Mutating a minibinder against a MADF domain-containing protein

The target, a MADF domain-containing protein from Obtectomera (possibly just one domain of it), has this sequence: MWSNARELEFLEAYQRESILWNPKDARYKDKQLVHDAWLRISSDLDIPVEELKKKRDSLLATYRNHRRKVRLSLQSGAGAGSVYKPFWFAYDCMNSFLHDAVTSRKTLNTDTQVTKYLFPYMKPLI

The starting binder has 81 residues: SLKELLSLVNQEPFVPMLKEVKEFMKEFIKEEDYKEVKELIDRLIKGEIKVEDLSEDELEDLLDIMASFDRYVEEKKQENQ

Here is the predicted structure of the unmutated complex.
């Protein structure tokens, strides 16, 4: 069972392996180097890689939801005192290195995102 | 227009993909998180609303969760090679 302390320990190890999360890393998506990075974390924490990957996905989902809540609070916010403030123990840690890597940024062009994720499901234009 | 483009989304392949997104959310997203997006996905699957009729916030939410799902699927494909 994961404690908050163990989740933070994992996040610190994960952060040190930038190849796993940073699209700007020159080695990003190198299969062997990615595999080696997971093995290092697994050895350090004595936790199987598959379990680590599941924890990573769960933490990322939670982090993205907090980012979403902040975004929504800003868009509704004529009221300065109503900006959402995450009270999740891992938020500051994850935000410190994932801020630019997560796709919830307002500056992304909606047309670009529609093209990337919805175009494959569109009927052909005549 | 963006609405006209979104009207081209073909429900036949789109709905099965949304069902996979829903299963992804059940596995990795806490029950209390993303409730509005989970409801949105369900309504799209049932055909109660169309992608072309989503608000800007709803469309952004849909695209965000689809991006998360796409990354997960791509990683699983690489693991199986």

The site has two main regions. One is a largely hydrophobic patch formed by target Val114, Tyr117, Leu118, Tyr121 and Met122, which meets the binder's first, second and fourth helices. The other is a polar helical surface carrying target Lys53, Arg56, Asp57, Arg64, Asn65, Arg68 and Arg71. All structures and binding effects here are computed, not measured. Every mutation is in the binder, and each variant is built on and compared with the current lead, the best design so far.

The first variant changes leucine 8 to glutamine and glutamate 60 to leucine, and is expected to leave affinity about the same. In the first helix, Gln8 loses contact with target Met122 but keeps its backbone hydrogen bond to Lys123. In the fourth, Leu60 still touches target Arg71 but cannot form a salt bridge. The starting design remains the current lead.

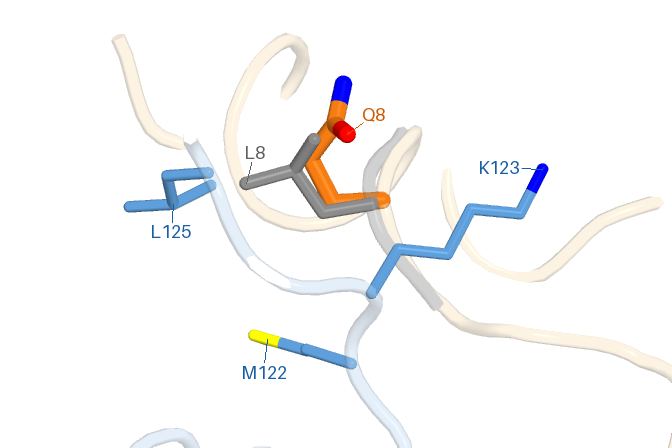
Leucine 8 to glutamine near target Met122, Lys123 and Leu125, with the old side chain gray, the new one orange and target residues blue. Each close-up shows one of several predicted models, with close polar atoms joined by dashes; the discussion ignores those that don't recur across predictions.

Glutamate 60 to aspartate with aspartate 64 to asparagine is expected to reduce affinity. Glu60 paired with target Arg71, while Asp64 only grazed Thr103. A shorter acid might not reach the arginine, but the variant's placement is too uncertain to tell.

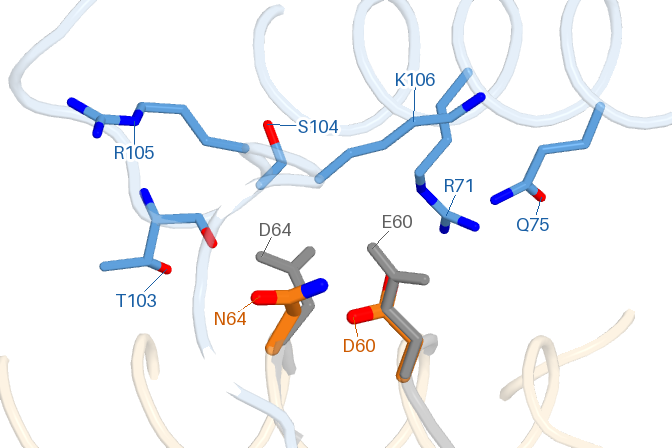
Glutamate 60 to aspartate and aspartate 64 to asparagine, laid onto the earlier pose near target Arg71, Gln75 and Thr103.

Changing aspartate 33 to valine and leucine 59 to phenylalanine is also expected to lower affinity. Asp33, in a loop, hydrogen bonded to target Asn65, which a valine side chain cannot do. Leu59 lay at the fringe of target Val114 and Leu118. No reliable pose emerges, so the new contacts are unknown.

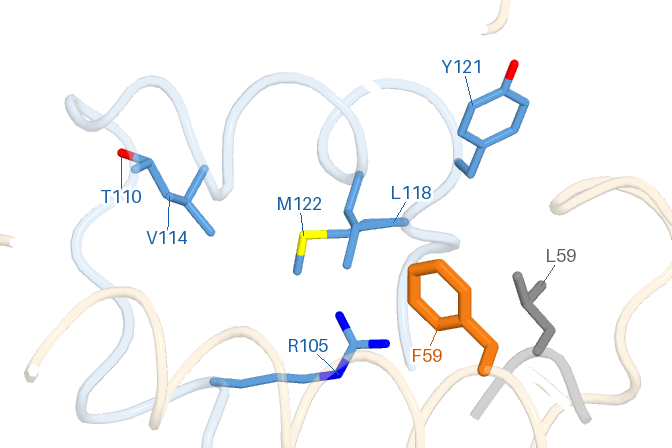
Leucine 59 to phenylalanine near target Thr110, Val114 and Leu118.

With aspartate 33 to asparagine and methionine 66 to isoleucine, expected affinity falls. Met66 lay against target Tyr117 and Leu118, and branched isoleucine may fit there less well. Asparagine could in principle keep the bond to target Asn65, but the pose is again doubtful.

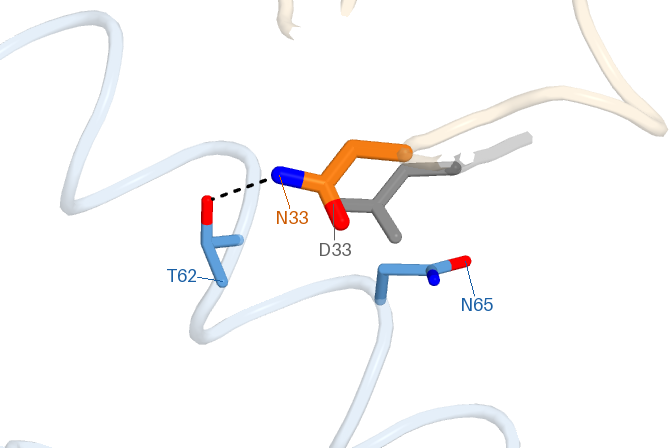
Aspartate 33 to asparagine near target Thr62 and Asn65.

Leucine 8 to alanine plus arginine 71 to leucine is expected to reduce affinity. Alanine offers less surface to target Met122 and Leu125, while Leu71 removes a positive charge that sat near target Arg64. Without a trustworthy pose, the two effects cannot be weighed.

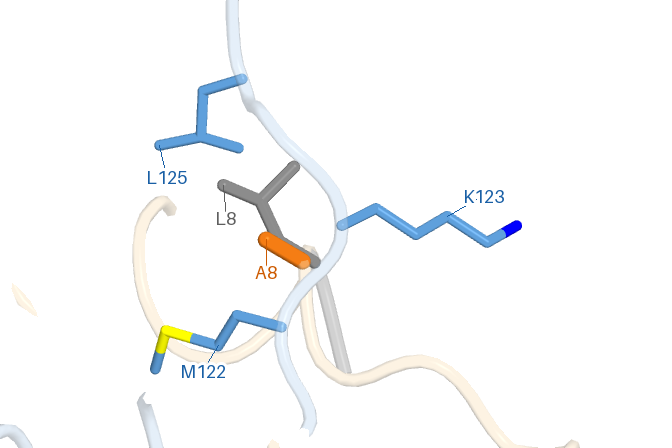
Leucine 8 to alanine near target Met122, Lys123 and Leu125.

Aspartate 64 to glutamine with aspartate 70 to leucine is expected to reduce affinity sharply. Asp70 rested against target Tyr117. Both mutations remove negative charge from a helix facing an arginine-rich surface, a possible cause, though the binder cannot be placed with confidence.

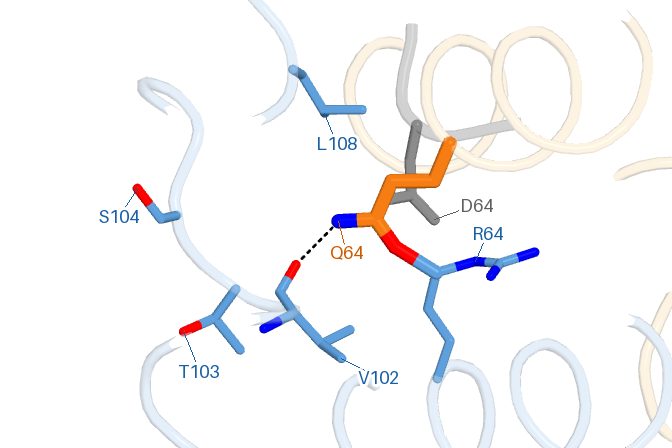
Aspartate 64 to glutamine near target Arg64, Thr103 and Ser104.

Proline 13 to tyrosine with aspartate 57 to asparagine is expected to enhance affinity greatly. Tyr13, in the second helix, only brushes target Tyr121, which the proline lay against. Asn57, in the fourth, stays beside target Leu72 but gives up the salt bridge to target Arg71. Elsewhere, binder Arg71 gains contact with target Leu60. These contacts do not explain the gain, and neither mutation can be credited alone. This variant becomes the current lead.

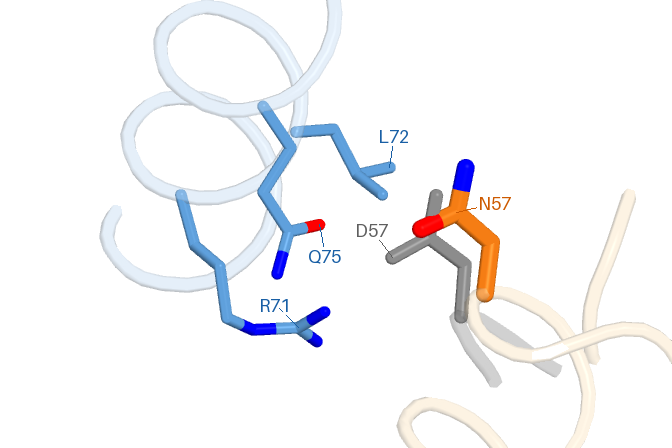
Aspartate 57 to asparagine near target Arg71, Leu72 and Gln75.

For leucine 8 to glutamine with alanine 67 to proline, a large drop in affinity is expected. Gln8 again loses target Met122. Pro67 keeps contact with target Tyr117, but binder Phe14 and Met66 both leave target Leu118. Proline may distort the fourth helix, although the pair does not isolate its effect.

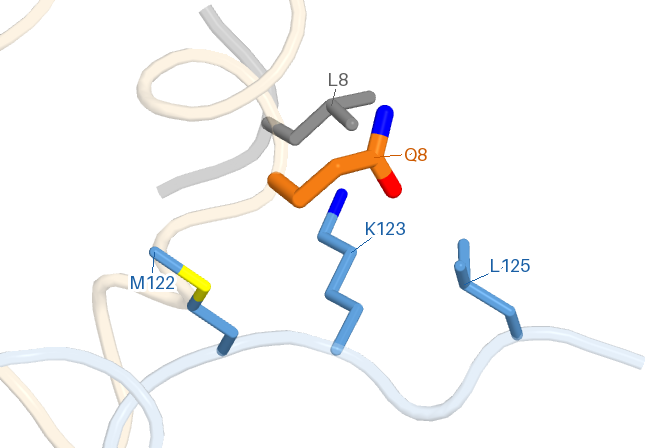
Leucine 8 to glutamine beside target Met122, Lys123 and Leu125.

Phenylalanine 28 to methionine and tyrosine 34 to phenylalanine are together expected to reduce affinity greatly. Met28, in the second helix, still touches target Asp57. Phe34, in a loop, keeps contact with target Asn65 and Arg68 but lacks the hydroxyl to bond with the Asn65 backbone. Binder Arg71 also loses a salt bridge to target Asp57, so the cost may be spread across the polar surface.

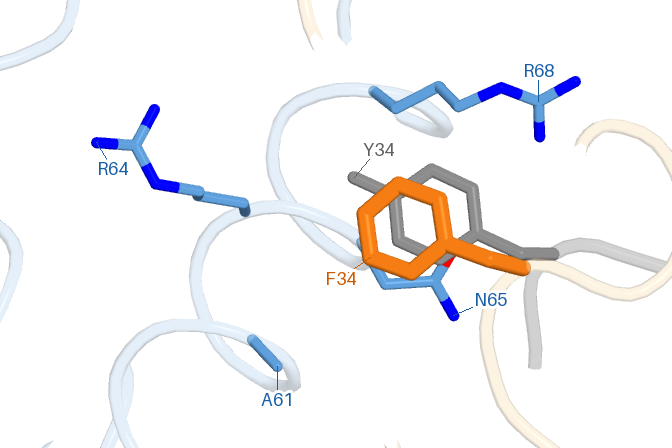
Tyrosine 34 to phenylalanine near target Ala61, Arg64, Asn65 and Arg68.

Expected affinity drops steeply with methionine 17 to phenylalanine and alanine 67 to isoleucine. Phe17, in the second helix, keeps target Tyr121, and Ile67 adds Gln113 to its Tyr117 contact. However, binder Asp64 loses a backbone hydrogen bond with target Arg64, and binder Arg71 moves near that same positive residue. The added bulk may shift the fourth helix.

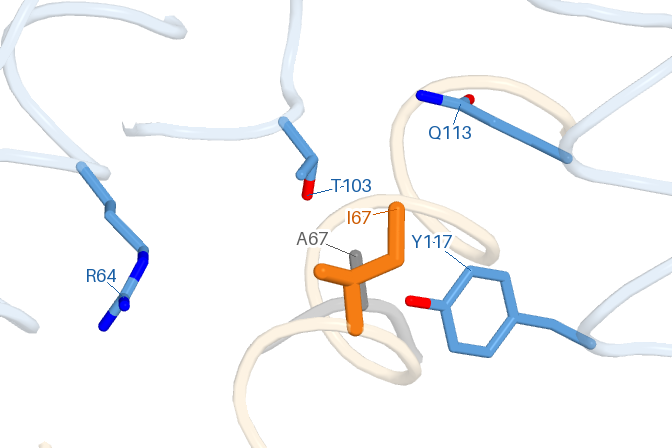
Alanine 67 to isoleucine near target Arg64, Gln113 and Tyr117.

Glutamate 27 to glutamine with arginine 71 to lysine is expected to cause a large loss of affinity. Glu27 only grazed target Lys54, and Gln27 has no lasting contact. Binder Arg71 paired with target Asp57 and touched Leu60, whereas Lys71 does neither and sits near target Arg64. Arginine's reach may matter here as well as its charge.

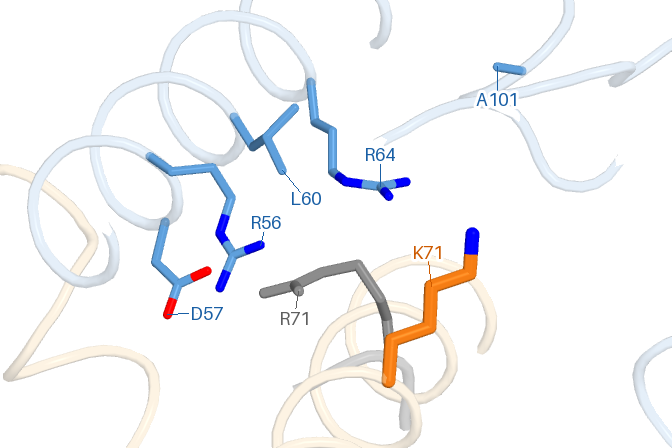
Arginine 71 to lysine near target Arg56, Asp57, Leu60 and Arg64.

Leucine 63 to alanine plus aspartate 70 to glutamate is expected to reduce affinity greatly. Glu70 keeps target Tyr117. Leu63, in the fourth helix, spanned target Gln113, Val114 and Leu118, but alanine reaches only Val114. Binder Leu6 and Leu8 lose contacts too, suggesting a loosened hydrophobic cluster.

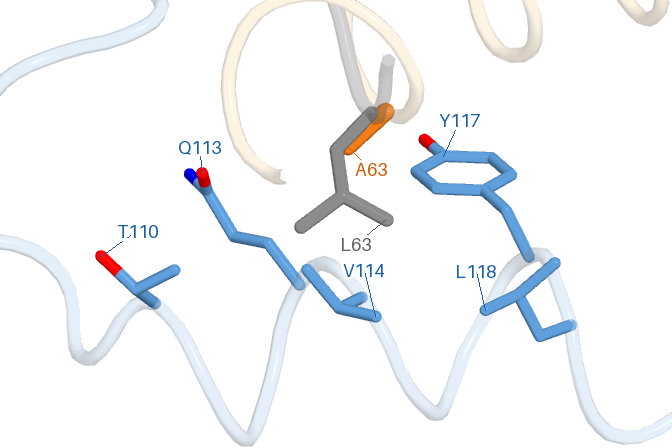
Leucine 63 to alanine near target Gln113, Val114 and Leu118.

With leucine 8 to glutamine and phenylalanine 28 to tyrosine, much lower affinity is expected. Gln8 this time keeps target Met122 and loses Leu125. Tyr28 adds target Lys54 to its Asp57 contact, but the fourth helix loses contacts with target Leu60 and Arg64, which may outweigh that.

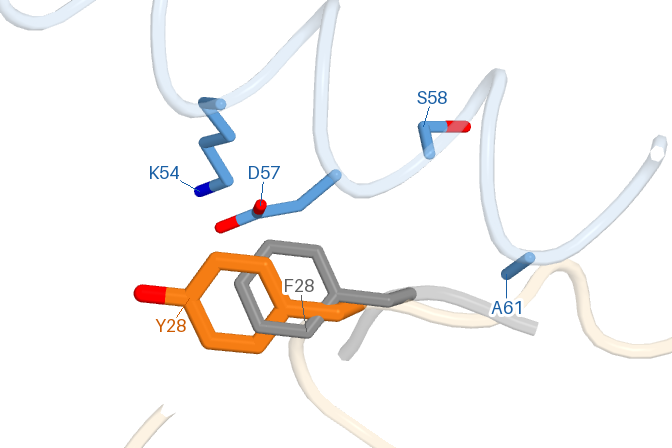
Phenylalanine 28 to tyrosine near target Lys54, Asp57 and Ser58.

Phenylalanine 28 to arginine with alanine 67 to proline is expected to enhance affinity. Where phenylalanine merely touched target Asp57, Arg28 forms salt bridges with Asp57 and Glu50 and lies along Lys54. Pro67 stays against target Tyr117, and binder Phe14 and Met66 again leave Leu118. The same proline fared badly alongside Gln8, so charge pairing by Arg28 is a plausible source of the gain, though it is not tested alone. Both mutations carry forward into the new current lead.

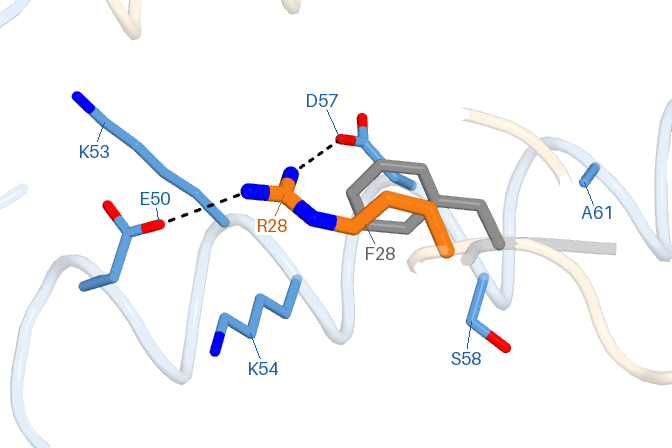
Phenylalanine 28 to arginine near target Glu50, Lys54 and Asp57.

Arginine 28 to tyrosine with lysine 76 to histidine is expected to reduce affinity sharply. Tyr28 touches target Lys54, Asp57 and Ser58 but forms no salt bridge. His76, in the fourth helix, gives up lysine's pairing with target Glu50. The result fits the idea that these target acids favor positive partners.

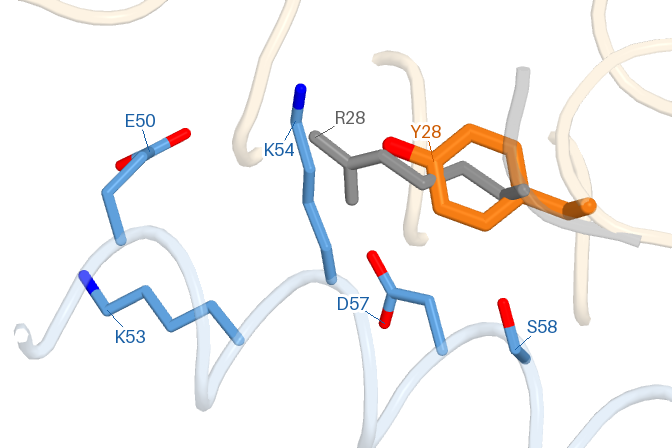
Arginine 28 to tyrosine near target Glu50, Lys54, Asp57 and Ser58.

Aspartate 33 to histidine and glutamine 78 to tryptophan are expected to lower affinity. His33 preserves the hydrogen bond that Asp33 now makes with target Thr62. Trp78, late in the fourth helix, extends from target Lys31 to Gln32 and His35. Binder Tyr34, however, loses contact with target Arg64, Asn65 and Arg68, perhaps the greater cost.

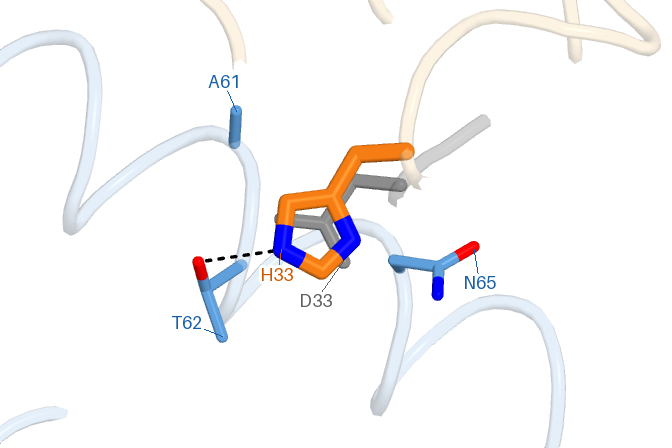
Aspartate 33 to histidine near target Ala61, Thr62 and Asn65.

A reduction in affinity is expected from asparagine 57 to tyrosine with glutamate 79 to tyrosine. Asn57 touched target Leu72 and hydrogen bonded to Gln75, while the bulkier Tyr57 only rests against Gln75. Tyr79 removes a negative charge near target Glu50, but any benefit seems too small to compensate.

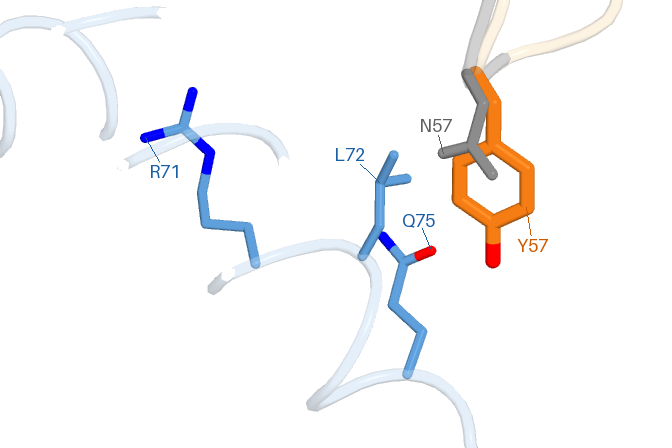
Asparagine 57 to tyrosine near target Arg71, Leu72 and Gln75.

Leucine 5 to isoleucine with leucine 8 to tyrosine is expected to make little difference to affinity. Ile5 keeps target Met122 but loses Val114. Tyr8 loses Met122 while retaining Leu125 and the backbone bond to Lys123, a bond that needs no particular side chain. The current lead stays.

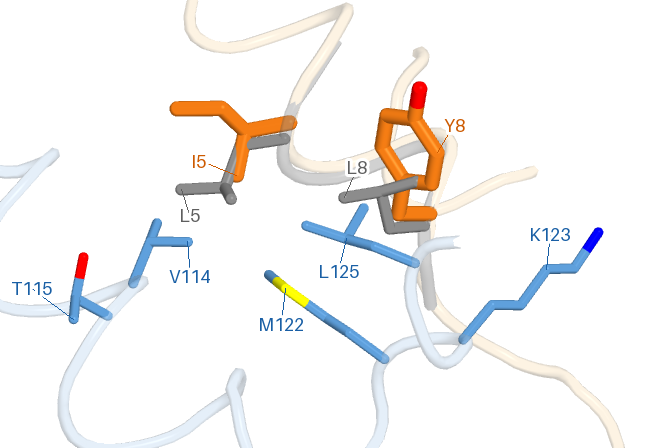
Leucine 5 to isoleucine and leucine 8 to tyrosine near target Val114, Met122, Lys123 and Leu125.

Valine 9 to methionine with tyrosine 34 to glutamine leaves expected affinity roughly unchanged. In the loop after the first helix, Met9 reaches beyond target Met122 to Phe119, Lys123 and Pro124. Gln34 gives up all of tyrosine's stable contacts. Gains in one region may offset losses in the other, and the current lead is retained.

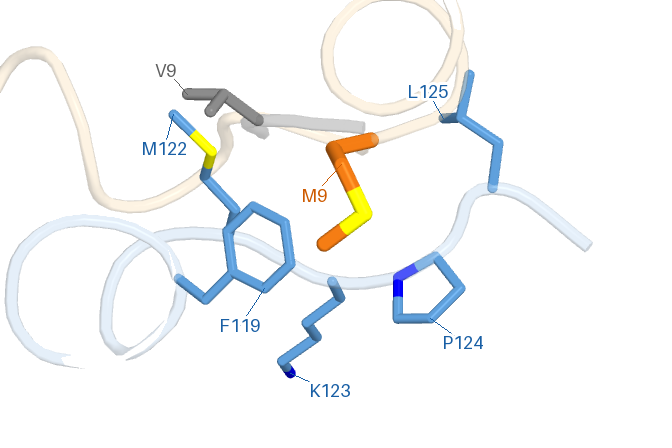
Valine 9 to methionine near target Phe119, Met122, Lys123 and Pro124, with the old binder laid onto the new pose.

The best design overall carries proline 13 to tyrosine, phenylalanine 28 to arginine, aspartate 57 to asparagine and alanine 67 to proline. Its interface is modelled with confidence, and its expected affinity is far above that of the starting binder.

Its sequence is: SLKELLSLVNQEYFVPMLKEVKEFMKERIKEEDYKEVKELIDRLIKGEIKVEDLSENELEDLLDIMPSFDRYVEEKKQENQ

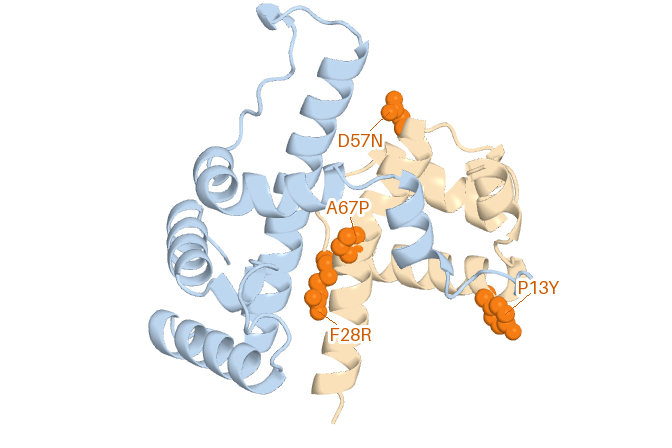
The whole final complex, with the target pale blue, the binder pale orange and side chains that differ from the start as orange spheres.

Because the mutations came in pairs, lessons about single positions are inferences. On the target's Val114 to Met122 patch, the predictions favor nonpolar cover from binder Leu5, Leu6, Met17, Leu63 and Met66, with aromatic Tyr13 and Phe14 against target Tyr121. Binder residues 8 and 10 add backbone hydrogen bonds to target Lys123 and Tyr121, and position 8 accepts different side chains in some pairings.

On the polar surface, the predictions favor matched charges. Binder Arg28 and Lys76 face the target's acidic Glu50 and Asp57 region, while acids at binder positions 36, 60, 61 and 64 meet target Arg64, Arg68 and Arg71. Not every salt bridge is needed, since compact, neutral Asn57 is part of the best design. The predictions also favor keeping binder Asp33 and Arg71. Tyr34 bonds to the target Asn65 backbone, though its loss appears recoverable through contacts elsewhere.

The predictions argue against shrinking binder Leu63, placing a neutral residue at 28, or changing Asp64 and Asp70 together to neutral residues. They also discourage adding bulk just to touch more of the target, since several variants gain contacts at the mutated position while losing others nearby, and are expected to bind more weakly.